Client: Which surface of the target does this nanobody cover?

Target: MEEPKPFPKQDRDEFLKKQKLLRLATTCPDGTPHVVPVWYEYANGKINIGTNTGTQKARNVKSCPRAGFCVDEGVDAPGVTAVAGSGSANVILDSNVVRNIENSILSRYPMTNTSTGEILDLTDCIIEITPDKYYSW

Starting nanobody: EVQLQESGGGLVQAGGSLRLSCAASGRITSDMPIGWFRQAPGKEREFVAEIYLDGDSTYYADSVKGRFTISRDNAKNTVYLQMNSLKPEDTAVYYCAALTFAPGYNIYWGQGTQVTVSS

Backbone model:
């Protein structure tokens, strides 16, 4: 199989804006990879993820401020079905910033069993990824 | 699924103490916080405190910091809220809750337990 290569920045950015699930990779202090699916928003060249400071993913970013990501459309052929990459990561704690970004994230998703306000009360941080390496296929 | 059962509510005088319990059953994961919300009559439900199942990570609303303590007993899958220096403003129905920070953002709610603080 041919090695994947990045497609043009404009197409990559549109794919990241459109998709709904991101697989987030972070590194535990002992080097163990931690991989989970997350809701996210791609805006201003950054990936934003709302979560809680007590979660493993948030603690991992605090101790190792790098993250990997993968966004895909499942198993399709032919054509590009995924954008993956890595970048620097930080944890945003300012409550007004967190609330504003999480509201923007949640606006991309239907709510079925829980009010936005209740989720916002449990969301106390944003993981912000600044991608610096991409590849796609 | 996760099931949550609260207990320990009741009537208490201002300045008194009360301990709430939340027994959890079902599939509990280490990345699933269990915590407490409360709802006073005519008000929206508000966050009180939470603890993660994998350890000592605890978080509190500003209005209860220093007065309330959340803890857990891993052997019993039970989370406790110790409420000290209670005020009439703490009067509410207290709900145990568990949240997944996974796609879909499911919150599992208990049925609630009444706490009434009289002056």
């Amino acid at each position: 199989m041919e090695e994947p290569k990045p497609f043009p920045k404009q197409d990559r950015d549109e794919f990241l804006k459109k998709q709904k699930l991101l697989r987030l990779a972070t590194t535990c202090p002992d080097g163990t990879p931690h991989v989970v699916p997350v809701w996210y928003e791609y805006a201003n060249g950054k990936i934003n993820i709302g979560t809680n400071t007590g979660t493993q993913k948030a603690r991992n970013v605090k101790s190792c401020p790098r993250a990997g990501f993968c966004v895909d459309e499942g198993v399709d052929a032919p054509g590009v079905t995924a954008v993956a990459g890595s970048g620097s990561a930080n944890v945003i704690l300012d409550s007004n910033v967190v609330r504003n970004i999480e509201n923007s994230i949640l606006s991309r998703y239907p709510m079925t069993n829980t009010s936005t306000g209740e989720i916002l009360d449990l969301t106390d941080c944003i993981i912000e990824i600044t991608p610096d390496k991409y590849y796609s296929w | 699924e996760v099931q949550l059962q609260e207990s320990g509510g009741g009537l208490v005088q201002a300045g008194g103490s009360l301990r709430l319990s939340c027994a959890a059953s079902g599939r509990i994961t280490s990345d699933m916080p269990i915590g407490w919300f409360r709802q006073a009559p005519g008000k929206e439900r508000e966050f009180v405190a939470e603890i993660y199942l994998d350890g000592d990570s605890t978080y509190y609303a500003d209005s209860v910091k220093g007065r309330f303590t959340i803890s857990r007993d891993n052997a019993k899958n039970t989370v406790y809220l110790q409420m000290n220096s209670l005020k009439p403003e703490d009067t509410a129905v207290y709900y145990c809750a568990a949240l997944t920070f996974a796609p879909g953002y499911n919150i599992y709610w208990g049925q609630g337990t009444q706490v009434t603080v009289s002056s």

Consultant: On this Cenarchaeum symbiosum pyridoxamine 5'-phosphate oxidase N-terminal domain-containing protein, it covers the Asn52 to Thr55 loop, the helix carrying Glu118 and Leu122, and a patch around Trp39. All structures and binding effects here are computed, not measured.

Client: The binder's Leu99, in CDR3, rests against target Leu122. Would L99I help or hurt?

Consultant: It is predicted to help, and is kept. Ile99 still meets Leu122, and the backbone of binder Phe47 gains a hydrogen bond to target Asp121. Branching nearer the backbone may seat the loop better.

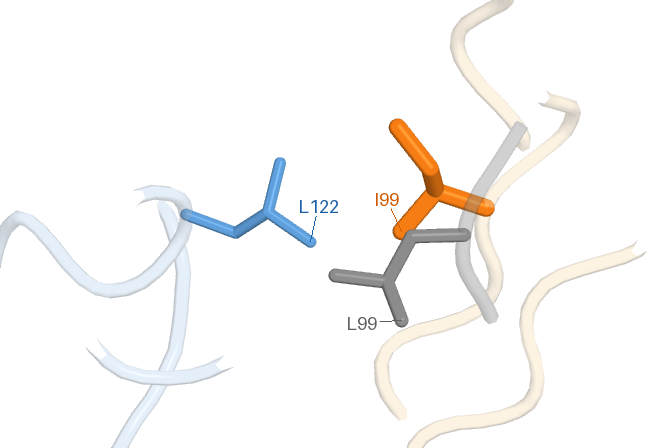
L99I beside target Leu122, with the old side chain gray, the new orange and target residues blue. Dashes in these pictures mark polar contacts in a single prediction; the description keeps to bonds found in a majority of the models.

Client: Binder Tyr59 hydrogen-bonds to target Thr53 and the Gly54 backbone; Ile107 touches target Thr114 and Leu122. Is Y59F with I107W beneficial, detrimental or neutral?

Consultant: Strongly detrimental in the prediction, with no reliable placement on the target. The lost hydroxyl or tryptophan's bulk could be responsible.

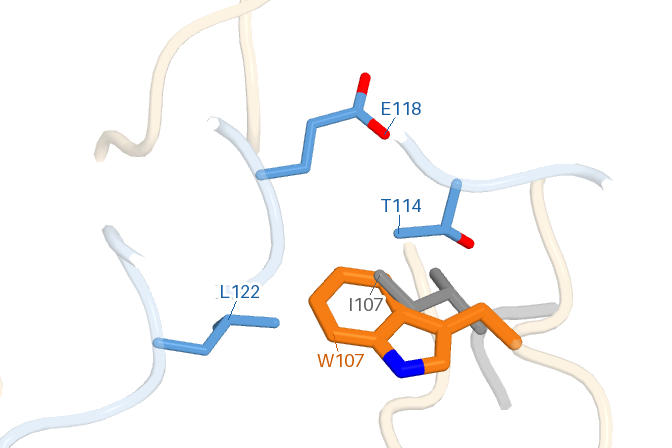
I107W overlaid near target Thr114, Glu118 and Leu122.

Client: Binder Asp31 contacts target Thr55 and Gln56; Phe101 lies against target Thr51, Asn52, Thr55 and Leu122. What does D31P with F101S do to affinity?

Consultant: It sharply lowers predicted affinity, and no trustworthy complex emerges. Serine removes a ring bridging two target segments, while proline may distort CDR1.

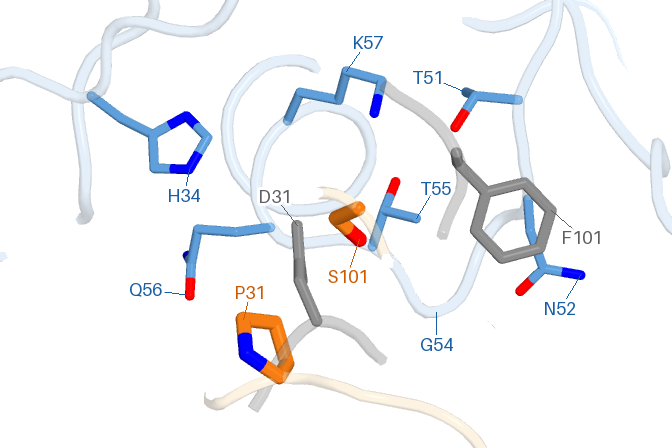
F101S and D31P overlaid near target Asn52, Thr55 and Gln56.

Client: How about D31N with Y59F, at two positions facing the target's Thr53 to Gln56 stretch?

Consultant: Computed affinity decreases greatly, and the binding arrangement is uncertain. Both candidates containing Y59F fare badly, suggesting the hydroxyl matters, though neither isolates it.

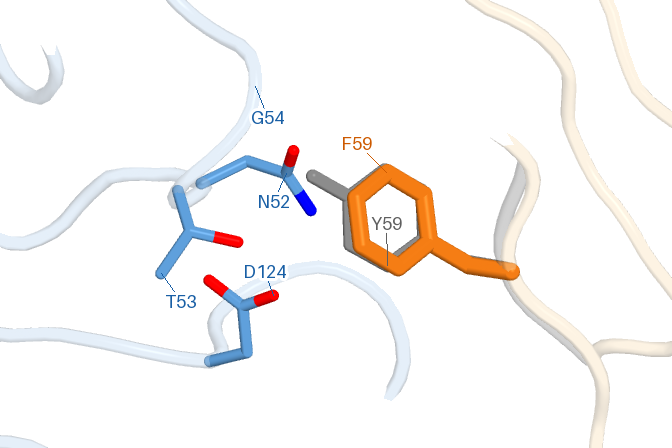
Y59F overlaid near target Thr53 and Gly54.

Client: Binder Glu50 hydrogen-bonds to target Asn52, and Ile107 leans on target Thr114 and Leu122. Would E50Q with I107Q help or hurt?

Consultant: Hurt, as modelled. Gln50 touches Leu122 but drops the Asn52 bond, and Gln107 keeps Thr114 but leaves Leu122. Either loss could contribute.

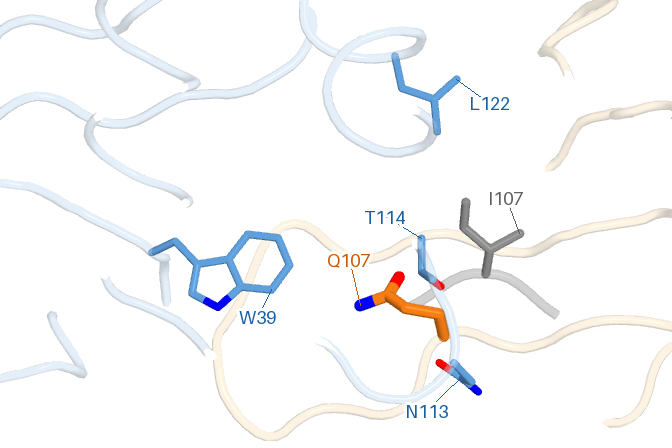
I107Q near target Asn113, Thr114 and Leu122.

Client: Which label fits I99P, at the binder's isoleucine against target Leu122?

Consultant: Severely detrimental, by prediction, without a dependable docking. Unlike leucine or isoleucine, proline lacks a backbone NH and may misshape the base of CDR3.

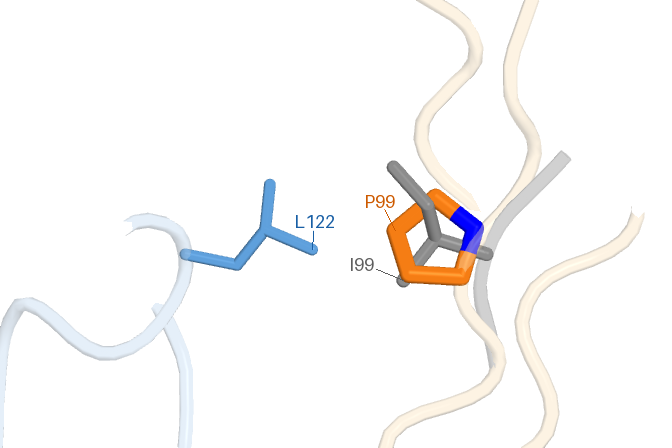
I99P overlaid beside target Leu122.

Client: What does F101Y do, at the binder ring spanning target Thr51, Asn52, Thr55 and Leu122?

Consultant: It raises expected affinity and joins L99I in the incumbent. Tyr101 keeps all those contacts but Thr51, and its backbone hydrogen-bonds to target Lys57. A more polar ring may suit this spot, though the hydroxyl has no evident partner.

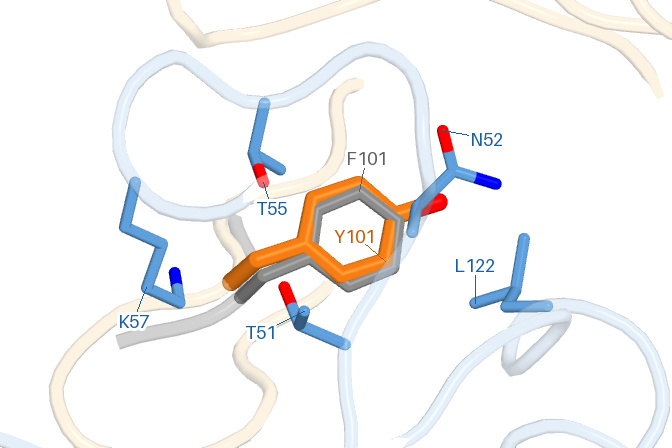
F101Y among target Asn52, Thr55, Lys57 and Leu122.

Client: Binder Asp31 touches target Thr55 and bonds to the Gln56 backbone; binder Gly55 has no steady partner. How does D31E with G55S affect affinity?

Consultant: Predicted affinity increases, so both stay. Glu31 only grazes target His34 and Gln56, and Ser55 brushes target Arg59. The benefit may be indirect, since binder Asp54 gains a salt bridge to Arg59.

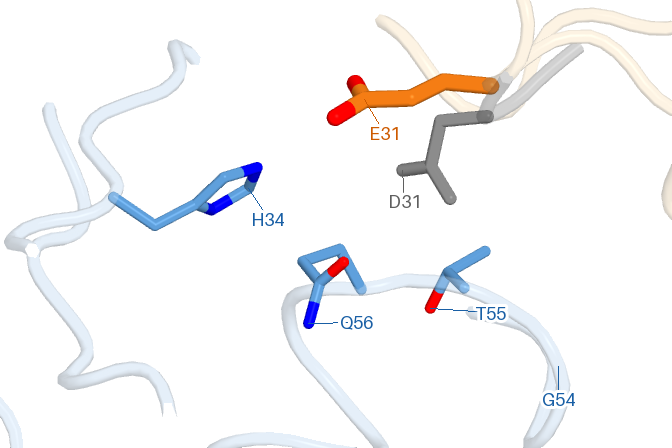
D31E near target His34 and Gln56.

Client: Binder Tyr52 hydrogen-bonds to target Asn52 and covers target Gly54 and Thr55; Asp54 makes that salt bridge. Would Y52W with D54E help or hurt?

Consultant: Hurt badly, the prediction says. Trp52 still covers the loop, but Glu54 loses the bridge, and binder Glu50 and Tyr59 lose their hydrogen bonds there. The larger ring may displace its neighbours, though it is not tried alone.

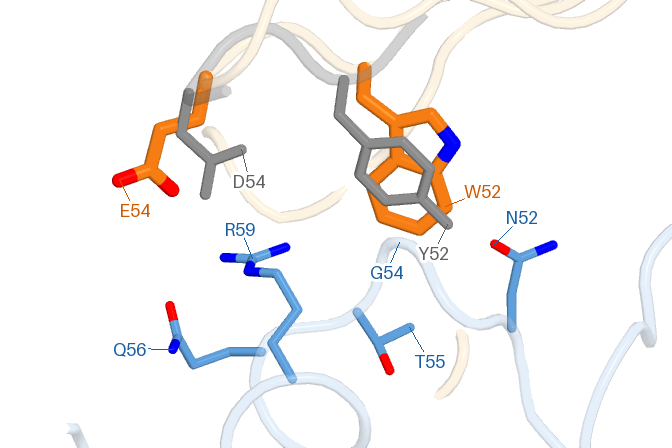
Y52W and D54E near target Asn52, Gly54, Thr55 and Arg59.

Client: Binder Gly104 skims target Trp39 and Thr114. Is G104M beneficial, detrimental or neutral?

Consultant: Highly detrimental, as computed. Met104 presses against Trp39, but binder Pro103 loses target Leu21, and the backbone of binder Tyr105 loses its bond to Thr114. Fitting in a side chain probably shifts CDR3.

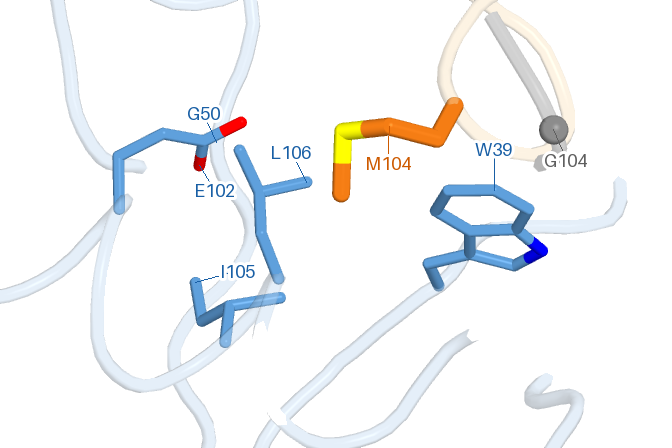
G104M near target Trp39 and Gly50, with the earlier binder overlaid.

Client: In the incumbent, Ile107 touches just target Thr114. What does I107Y do to affinity?

Consultant: It lowers modelled affinity. Tyr107 hydrogen-bonds to target Thr114 and Glu118, but framework Phe37 and Phe47 lose their contacts with target Leu122 and Asp121, respectively. The new bonds apparently cannot repay that.

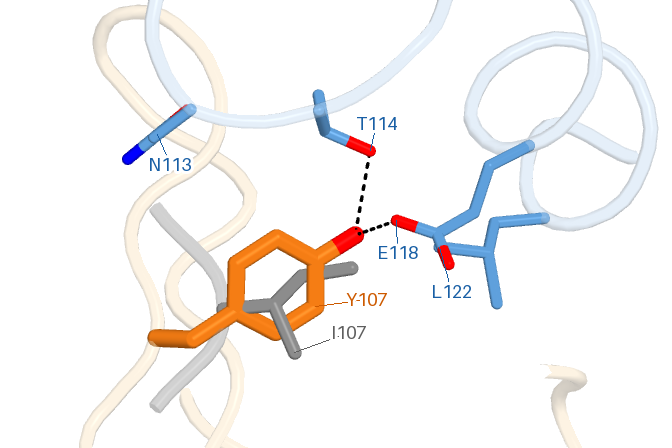
I107Y near target Thr114, Glu118 and Leu122.

Client: Evaluate S55E with G104V, where the binder lightly touches target Arg59, Trp39 and Thr114.

Consultant: Expected affinity decreases steeply, with no credible bound arrangement. Crowding by Val104 would echo the methionine result, but Glu55 may contribute.

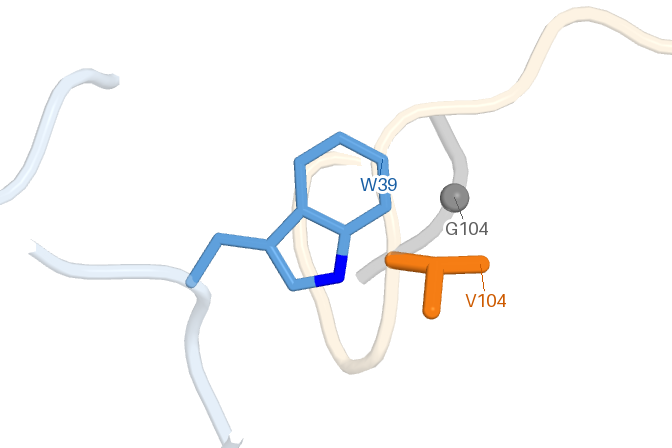
G104V beside target Trp39.

Client: Binder Tyr101 sits against target Asn52, Thr55 and Leu122. Would Y101N help or hurt?

Consultant: It is predicted to hurt greatly. Asn101 hydrogen-bonds to target Lys57 but loses all that packing, so a large ring seems to be what counts.

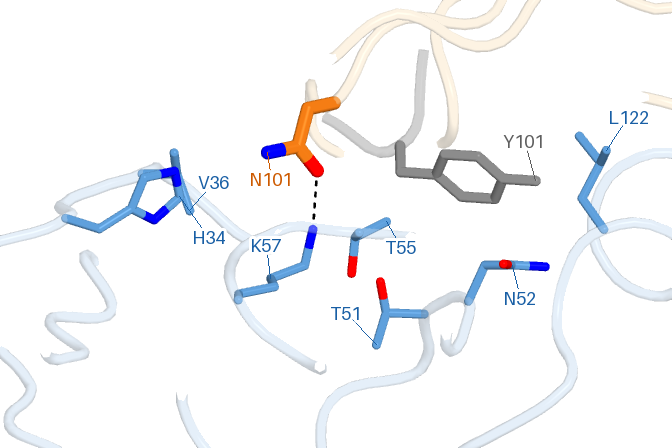
Y101N among target Asn52, Thr55, Lys57 and Leu122.

Client: Binder Tyr52 bonds to target Asn52 and lies along its loop; binder Ala102 has no lasting contact. Which label suits Y52F with A102G?

Consultant: Beneficial, by prediction, and both enter the incumbent. Phe52 keeps the packing without the bond, and Gly102 grazes target Pro37. The binder's Gly104 backbone gains a bond to target Thr114, and Tyr105 one to the target's Thr51 backbone. Glycine may let CDR3 settle, but either replacement could deserve credit.

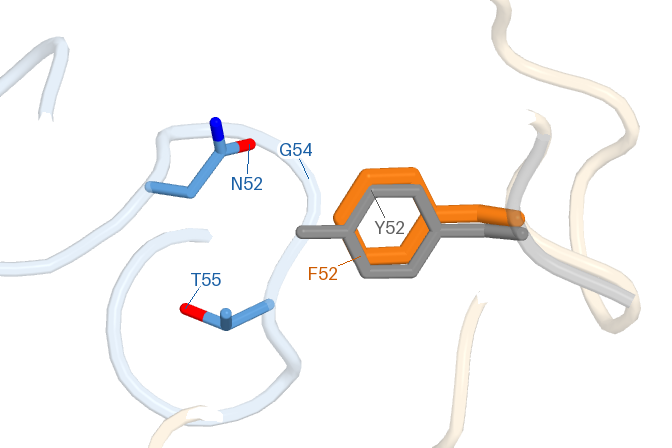
Y52F against target Asn52, Gly54 and Thr55.

Client: Binder Asp54 pairs with target Arg59. What does D54E alone do?

Consultant: It leaves predicted affinity about unchanged, so Asp54 stays. Glu54 keeps the salt bridge, which points toward tryptophan as the earlier problem, although the incumbent has since changed.

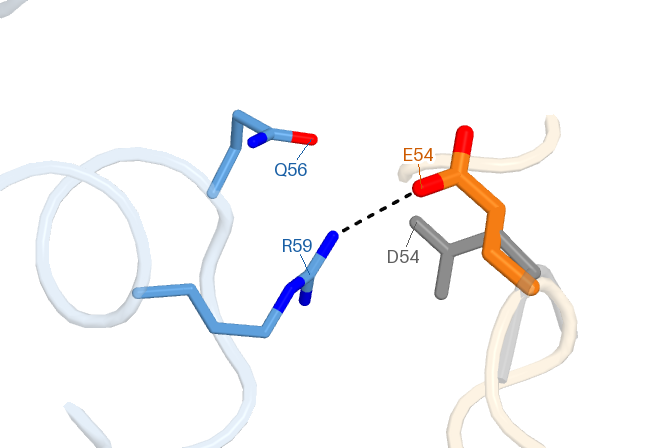
D54E near target Gln56 and Arg59.

Client: Which candidate is best overall?

Consultant: The one carrying D31E, Y52F, G55S, L99I, F101Y and A102G. It is predicted to bind far better than the start, with a confidently modelled interface.

Its sequence: EVQLQESGGGLVQAGGSLRLSCAASGRITSEMPIGWFRQAPGKEREFVAEIFLDSDSTYYADSVKGRFTISRDNAKNTVYLQMNSLKPEDTAVYYCAAITYGPGYNIYWGQGTQVTVSS

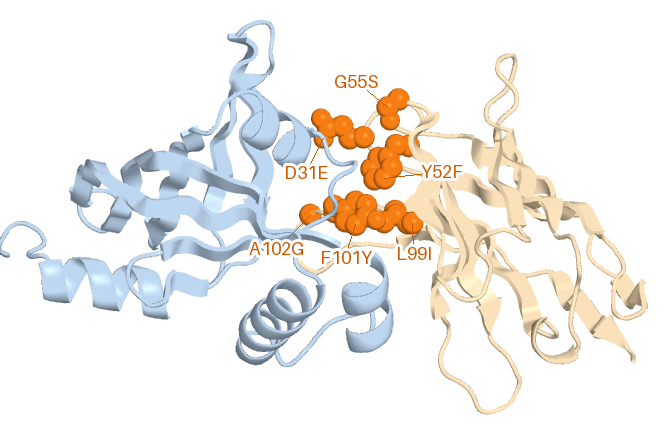
The final complex, target pale blue and binder pale orange, with changed side chains as orange spheres.

Client: So what does this target want from a binder?

Consultant: The predictions favor hydrophobic cover for target Leu122, from binder Phe37, Phe47 and Ile99, and an aromatic at 101, preferably tyrosine, reaching across to the target's Asn52 loop. Along that loop they favor a single ring at binder position 52, hydrogen bonds from Glu50 and Tyr59, and either acid at 54 facing target Arg59. Near target Trp39, binder Pro103 supplies packing and 104 is best left as glycine, while framework Arg45 and Trp109 hold target Glu118.

They disfavor proline at binder position 99, a small polar residue at 101 and tyrosine at 107. From paired replacements only, they also caution against Trp52, Phe59 and Gln50. New contacts appear unhelpful when they unseat existing ones.